Designing a minibinder against a Halomonas GFA family protein

A single tryptophan sits in the site we are looking at, on a strand, among greasy side chains and close to a pair of arginines. It belongs to our target, a GFA family protein from Halomonas. Every structure and every effect on binding that follows comes from computer prediction, not from laboratory testing.

Here is the target sequence, possibly one domain of the protein: MTRSTAISRCACGDVELEVTGSPILGAACHCDDCQAGSEQIERLDEAPPILDEAGGTAYLLYRKDRVRCPKGDEYLRDVKLKSTSPTSRIVASCCNTFMYLDFQRGHWLSMNRAQFVEHDWPVQVRIQTRFKPEGSTIPDDAPSYSAYPFKLIGKLVVARIAMLFHR

And here is our starting binder, 69 residues long: QEIIITPRGGKFNFAERARRLSRRSPAARLASFERAIELYKEMKKNGGEVDDDDFFEFMEAVDAFLDSP

Co-folded model of the target and the binder:
């Protein structure tokens, strides 16, 4: 079965990530770590904006076995809030573009939705909204959850099982 | 704390990286399975949402169990 492909590209074009198939889910995360990590990356020289007005970062979640880097792998840098963090924030150092989160022990990447050349997949859930900045309004474009909804967990587990069957 | 920026280690090959991380002893696999069941029971009591600690611990336990040979 032939799967579709899509490209995520950094701001200057020197890094390209290629994904195959559909994402597991489109999700925006409003958690403390995403806000802090995105703020730190946004302070890098000429970094594209990441956070929305409610402190959210939009991601497309892809299985790790569906992602490759055909161009510019040498520019990718691991940015961590703490040396012991289980999550790597990957930045294209050529233009300081945030590309994806890598939860090191997990089976998926949370890829920056804004960097896809074509991003027809919507944000389908907003999570960790309990951490939103005081006075901000969570966009009403998707169901919002104060923590992690069972729906997201279910989709991640199903995706992991599919990897066992190379599907 | 000041952010830490390092080169990304190794060649870009997520499938190979996942396989290396998933190799576990039989005892570790059993422990991962038991922990995932424990967490599932607790999460089911919470209705439809779980906190971040439980979420990541559950996903780690599931992946560790399923990644084992």
């Amino acid at each position: 079965m032939t799967r579709s492909t899509a490209i995520s590209r950094c701001a200057c074009g020197d890094v390209e990530l290629e994904v195959t198939g559909s994402p597991i889910l489109g999700a925006a995360c409003h958690c403390d770590d995403c806000q802090a990590g995105s703020e730190q990356i946004e302070r890098l020289d000429e970094a594209p904006p990441i956070l929305d007005e409610a402190g959210g970062t939009a991601y497309l979640l892809y299985r790790k076995d569906r992602v490759r880097c055909p161009k510019g792998d040498e520019y990718l840098r691991d940015v961590k809030l703490k040396s012991t963090s289980p999550t790597s924030r990957i930045v294209a150092s050529c233009c300081n573009t945030f590309m994806y989160l890598d939860f090191q022990r997990g089976h998926w990447l949370s890829m920056n939705r804004a960097q896809f050349v074509e991003h027809d997949w919507p944000v389908q859930v907003r999570i960790q909204t309990r951490f939103k900045p005081e006075g901000s309004t969570i966009p009403d474009d998707a169901p919002s959850y104060s923590a992690y909804p069972f729906k997201l967990i279910g989709k991640l587990v199903v995706a992991r099982i599919a990897m066992l069957f190379h599907r | 704390q000041e952010i830490i920026i390092t080169p990304r280690g190794g060649k870009f090959n997520f499938a190979e990286r996942a396989r290396r991380l998933s190799r576990r002893s039989p005892a570790a696999r059993l422990a991962s399975f038991e922990r995932a069941i424990e967490l599932y029971k607790e999460m089911k009591k919470n209705g439809g949402e779980v906190d971040d600690d439980d979420f990541f611990e559950f996903m780690e336990a599931v992946d560790a169990f399923l990644d084992s040979p």

That tryptophan is W108. The binder's third helix lies against it, the loop before that helix runs along target residues Y145 to F150, and the binder's N-terminal stretch follows the strand around target L76. Mutations are always in the binder, and each design is built on and compared with the incumbent, the best design so far.

If we introduce D to N at position 63, what we see is steady predicted binding, and the incumbent stays. The aspartate, in the third helix, rests against the target's G106, H107 and R160 and hydrogen bonds to H107. Asparagine keeps a bond to H107 and adds one to R160, so a neutral amide seems to serve as well as the charge. Binder D52 also loses its salt bridge to target R130, at no evident cost.

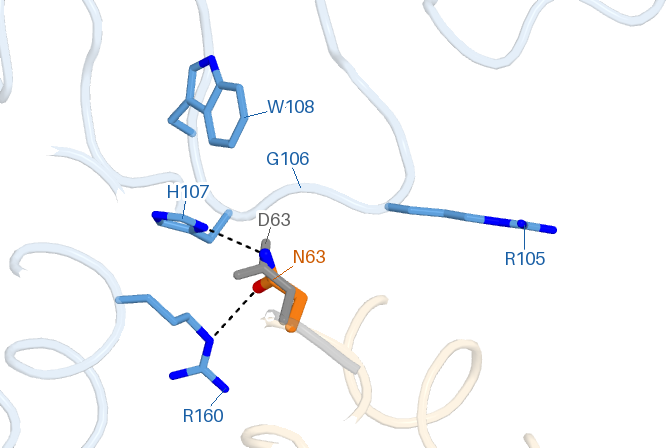
D to N at position 63 near target H107 and R160, with the old side chain gray, the new one orange and target residues blue. Here and below, any dashes link polar atoms that lie close in one sampled model; the text goes by what most predictions agree on, which may be fewer bonds.

The next design carries E to L at position 2, E to K at 49, F to Y at 55 and F to I at 56. Its affinity is estimated to be far lower than the incumbent's, and the model cannot place it with confidence. In the incumbent, binder F55 nestles among the target's W108, Y148, I153 and L156, and F56 touches F103 and Y148. An added hydroxyl and a lost ring may suit that oily surface poorly, but the mutations cannot be separated.

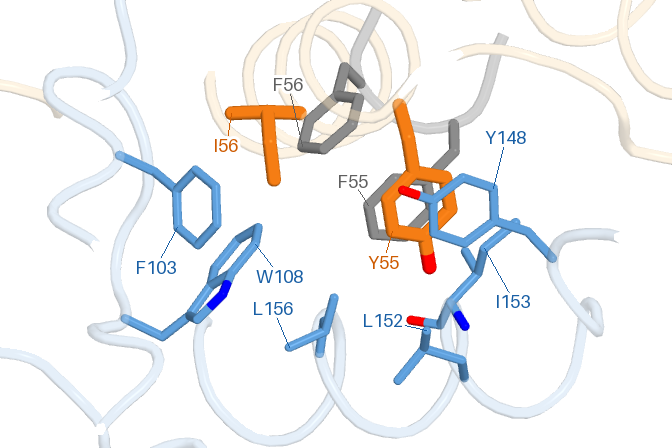
F to Y at position 55 and F to I at 56, with target F103, W108, Y148, I153 and L156.

The binder bearing I to N at position 5, F to Y at 12, K to Y at 44 and G to I at 48 is predicted to underperform badly, again with no reliable placement. Binder F12, in a loop, lies among the target's L17, V67, L76 and Y100, while G48 makes a backbone hydrogen bond with target F150. A branched residue may not manage the turn that glycine allows, though that is only one suspect.

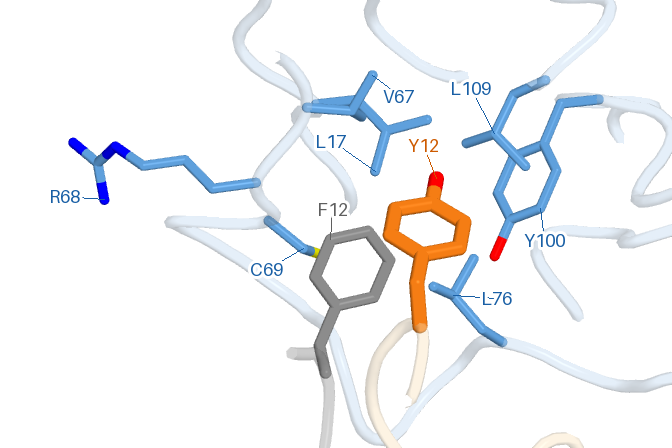
F to Y at position 12, laid onto the earlier pose, near target L17, V67, L76 and Y100.

With R to D at position 8, engagement with the target likely fades. The arginine, in the N-terminal loop, forms a salt bridge with target D73 and lies along L76 and I90. Aspartate holds no lasting contact, the binder shifts, and its I3 and I4 lose contacts too. Presumably a short acid neither covers that surface nor sits comfortably near D73.

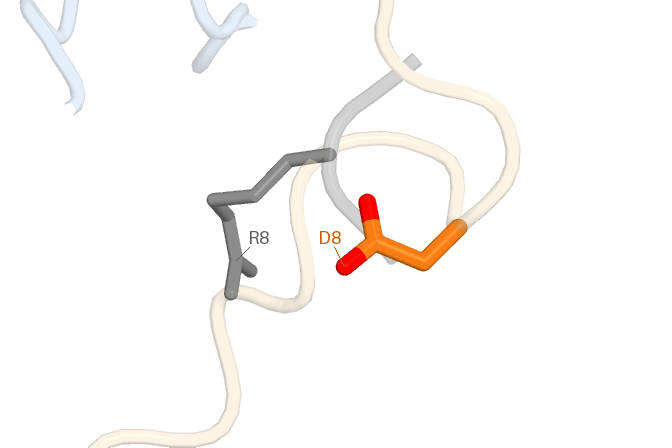
R to D at position 8, with the old binder laid onto the new pose and no target residue near enough to draw.

If we introduce E to L at position 2, L to F at 21, E to D at 49 and F to V at 56, we get much looser predicted binding and no trustworthy pose. Binder E49 originally hydrogen bonds to the target's S146 and A147, which a shorter acid might not reach. Valine also removes the ring at 56, so the cause stays open.

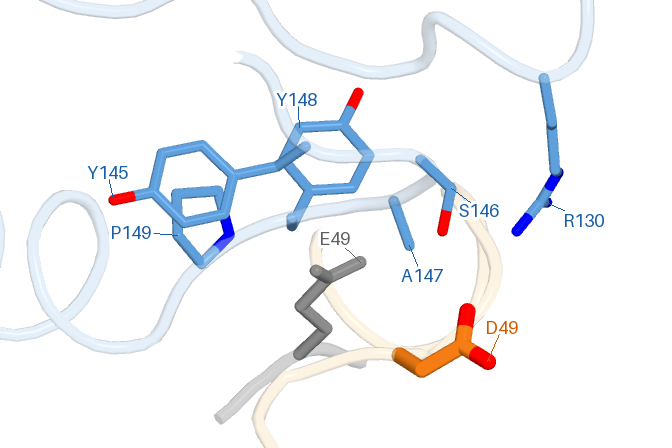
E to D at position 49, laid onto the earlier pose, beside target Y145, S146 and A147.

Now take K to Q at position 11, E to A at 49, E to D at 60 and D to A at 63. The estimated affinity is lower than the incumbent's. Aspartate at 60 keeps the salt bridge to target R105, but the alanines give up the hydrogen bonds to target S146, A147 and H107, and the backbone pairing beside position 49 rearranges. Those losses plausibly add up.

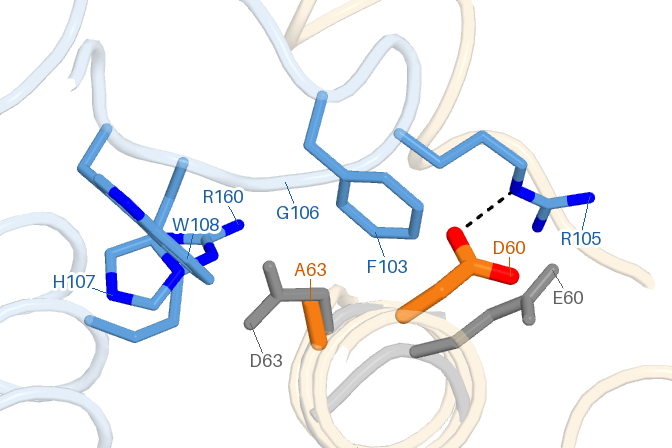
D to A at position 63 and E to D at 60, with target F103, R105, H107 and R160.

The binder bearing I to D at position 5, D to A at 52, D to N at 63 and S to R at 68 is predicted to outperform the incumbent, and takes its place. Position 5 lets go of the target's R77 and V79. Alanine at 52 gives up target R130 but still touches Y148, N63 bonds to H107 and R160, and R68 grazes L164. Since N63 was neutral alone, the gain probably involves the others, though the contacts don't show how. Binder R8 also loses its bridge to target D73, so that bridge looks dispensable.

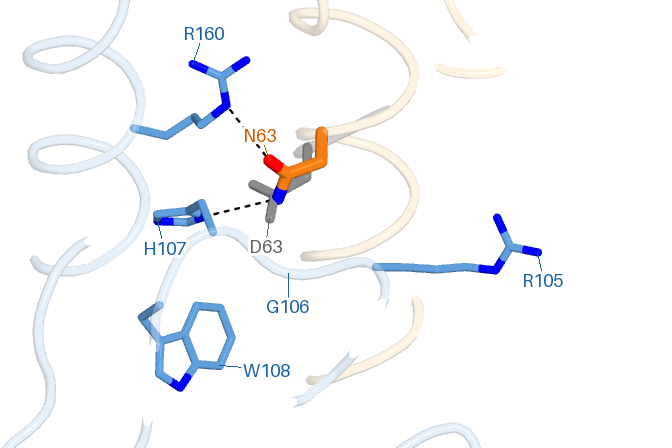
D to N at position 63, with target G106, H107 and R160.

With F to Y at position 14, G to V at 47, F to W at 58 and E to D at 60, engagement likely fades sharply, and no dependable pose emerges. In the incumbent, F14 of the first helix meets the target's H107, R160 and M163, and F58 of the third meets I153 and V157. Larger rings may crowd these spots, or valine may strain the loop at 47.

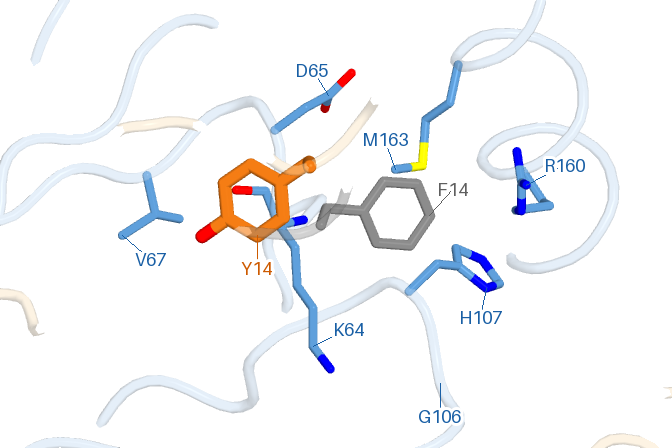
F to Y at position 14, laid onto the earlier pose, near target H107, R160 and M163.

If we introduce G to D at position 10, Y to F at 40, F to Q at 56 and N to E at 63, predicted binding loosens. Glutamate at 63 gains a salt bridge to target R160 but leaves G106 and H107. Glutamine at 56 loses target Y148, and F40 only brushes F150. The new charge pair apparently cannot make up for the rest.

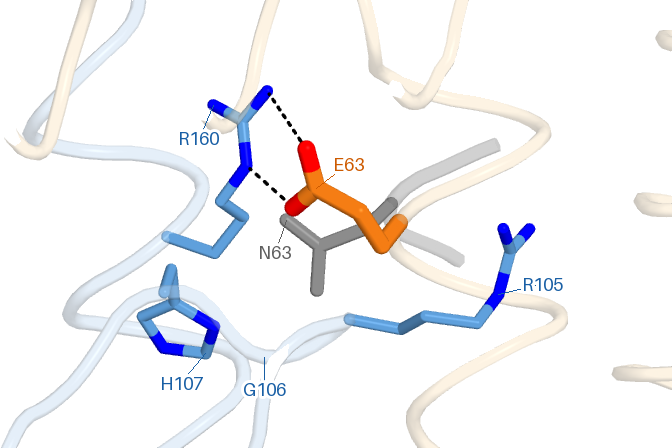
N to E at position 63, with target G106, H107 and R160.

For M to R at position 59, the estimated affinity is far below the incumbent's, and the model finds no convincing arrangement. The methionine, in the third helix, presses on the target's W108 and L156. With only one mutation the blame is clear, and the likely reason is a positive charge forced into a greasy patch already flanked by target R105 and R160.

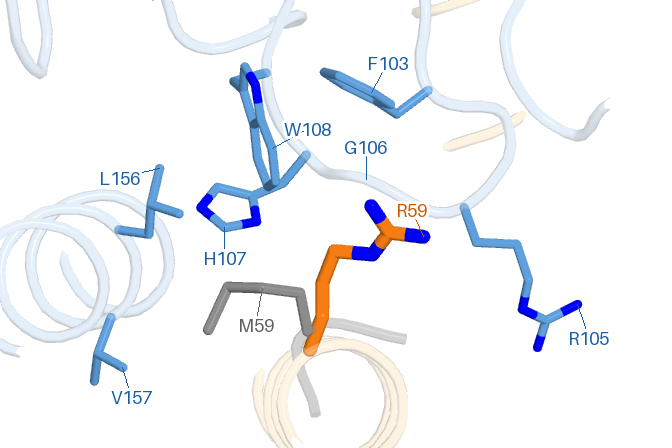
M to R at position 59, with target W108, L156 and V157.

The binder bearing E to I at position 2, K to Y at 44, M to L at 59 and N to D at 63 is expected to underperform by a wide margin. Leucine still reaches the target's W108 and L156, but neighbouring binder F55 loses W108. Tyrosine at 44 drops target F150, and D63 trades H107 for a salt bridge to R160. Aspartate matched asparagine earlier, so it is unlikely to explain this alone.

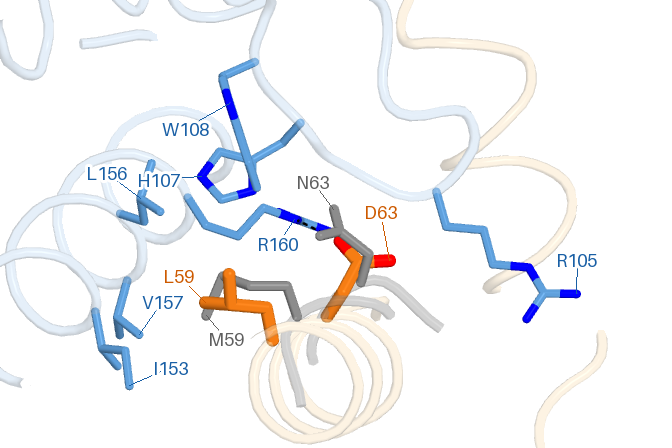
M to L at position 59 and N to D at 63, with target H107, W108, L156 and R160.

With D to N at position 67, engagement likely intensifies, and we have a new incumbent. Just past the third helix, a salt bridge to target R160 becomes a hydrogen bond. Binder R17 also stops sitting near R160, which may relieve repulsion. This arginine seems content with a neutral partner.

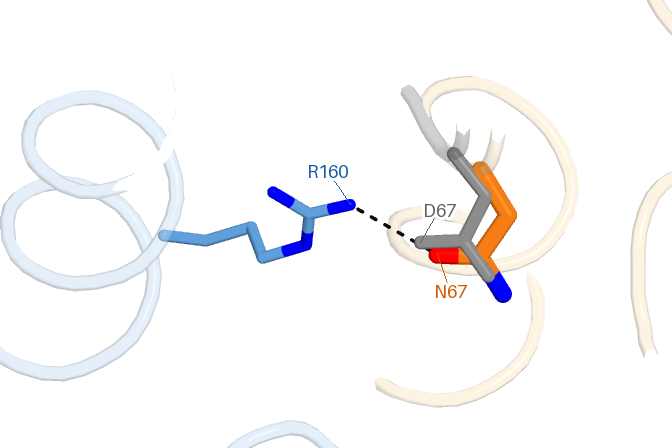
D to N at position 67, beside target R160.

If we introduce I to N at position 4, G to S at 10, F to T at 12 and R to K at 24, predicted binding tightens, and all four are carried forward. Position 4 releases the target's D78 and K80, position 10 loses a backbone bond to C69, and T12 leaves K64 and L109. The binder shifts, and its F14 settles against target V67, Y100 and L109. Perhaps the small threonine makes room for that ring, though no design isolates it.

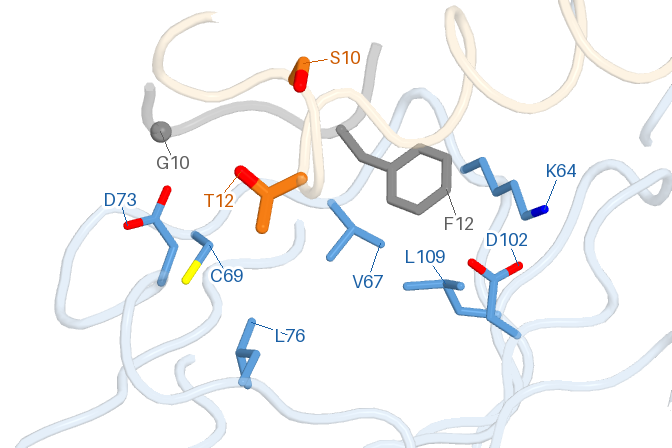
F to T at position 12 and G to S at 10, with target K64, V67, C69 and L109.

Next come E to Q at position 49, F to Q at 56, E to M at 60 and L to E at 66. Affinity is estimated to be far lower than the incumbent's. Q49 still bonds to the target's loop, but Q56 loses target Y148, M60 loses F103, and E66 no longer leans on R160. Thinner packing along the third helix is a plausible cause.

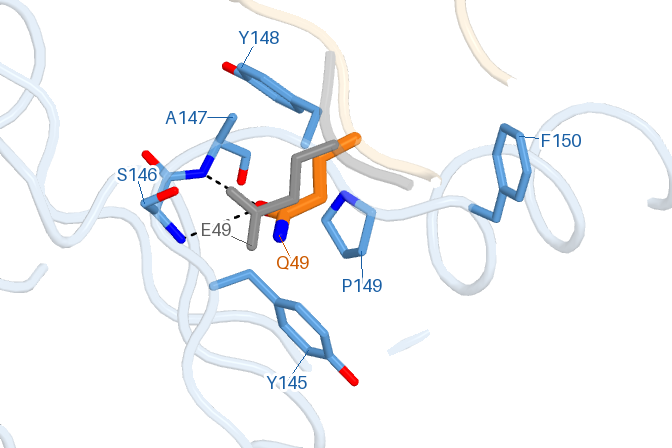
E to Q at position 49, with target Y145, S146, A147 and Y148.

The binder bearing K to H at position 11, A to R at 18, S to I at 22 and F to M at 58 is predicted to underperform. In the first helix, R18 leaves target K64 and lands near the like-charged R160, while I22 cannot keep serine's hydrogen bond to the R105 backbone. H11 loses its bond to target L76, and M58 loses V157. Any of these could contribute.

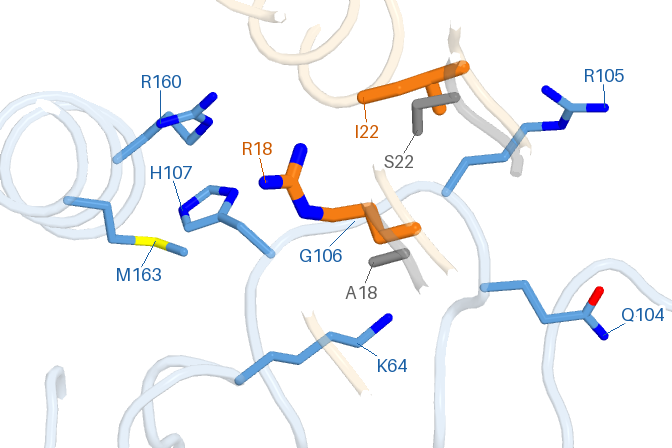
A to R at position 18 and S to I at 22, with target K64, R105 and R160.

With V to T at position 50, engagement likely remains steady, and the incumbent stays. Threonine sheds valine's packing against the target's Y148 and F150 but keeps the backbone hydrogen bond to Y148. That suggests the main chain matters more here.

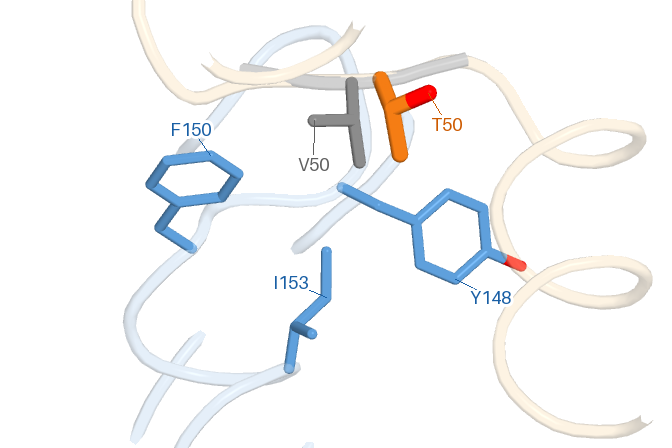
V to T at position 50, with target Y148, F150 and I153.

The best design overall is therefore the one that brings in threonine at 12. It carries N4, D5, S10, T12, K24, A52, N63, N67 and R68, has a confidently modelled interface, and is predicted to bind far better than the start.

Its sequence is: QEINDTPRGSKTNFAERARRLSRKSPAARLASFERAIELYKEMKKNGGEVDADDFFEFMEAVNAFLNRP

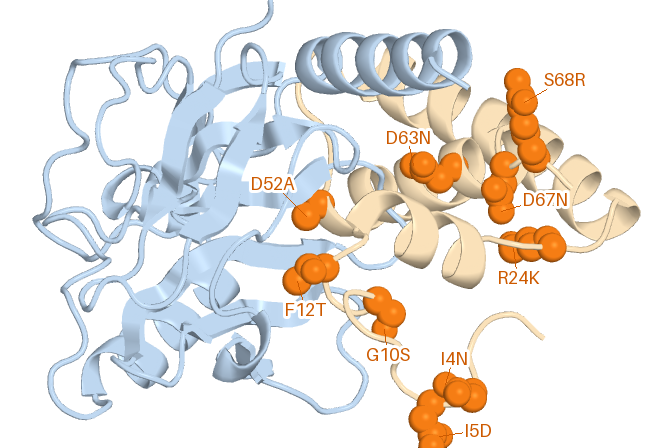
The final complex, with the target pale blue, the binder pale orange and side chains that differ from the start as orange spheres.

So what does this target want? The predictions favor a hydrophobic face on the binder's third helix, with F55, F56, F58 and M59 covering the target's F103, W108, Y148, I153, L156 and V157. They favor a loop at binder positions 48 to 50 that pairs its backbone with target Y148 and F150, with glutamate at 49. They also favor F14 against target V67, Y100 and L109, possibly helped by a small residue at 12. Near target H107 and R160, neutral amides suffice: asparagine matches aspartate at 63 and does better at 67.

The clearest things to avoid are arginine at 59 and, in the starting pose, aspartate at 8. Every design that replaces E49, F56, F58 or E60 also fares worse, though always alongside other mutations. And a salt bridge in a model is not, by itself, a reason to expect tighter binding.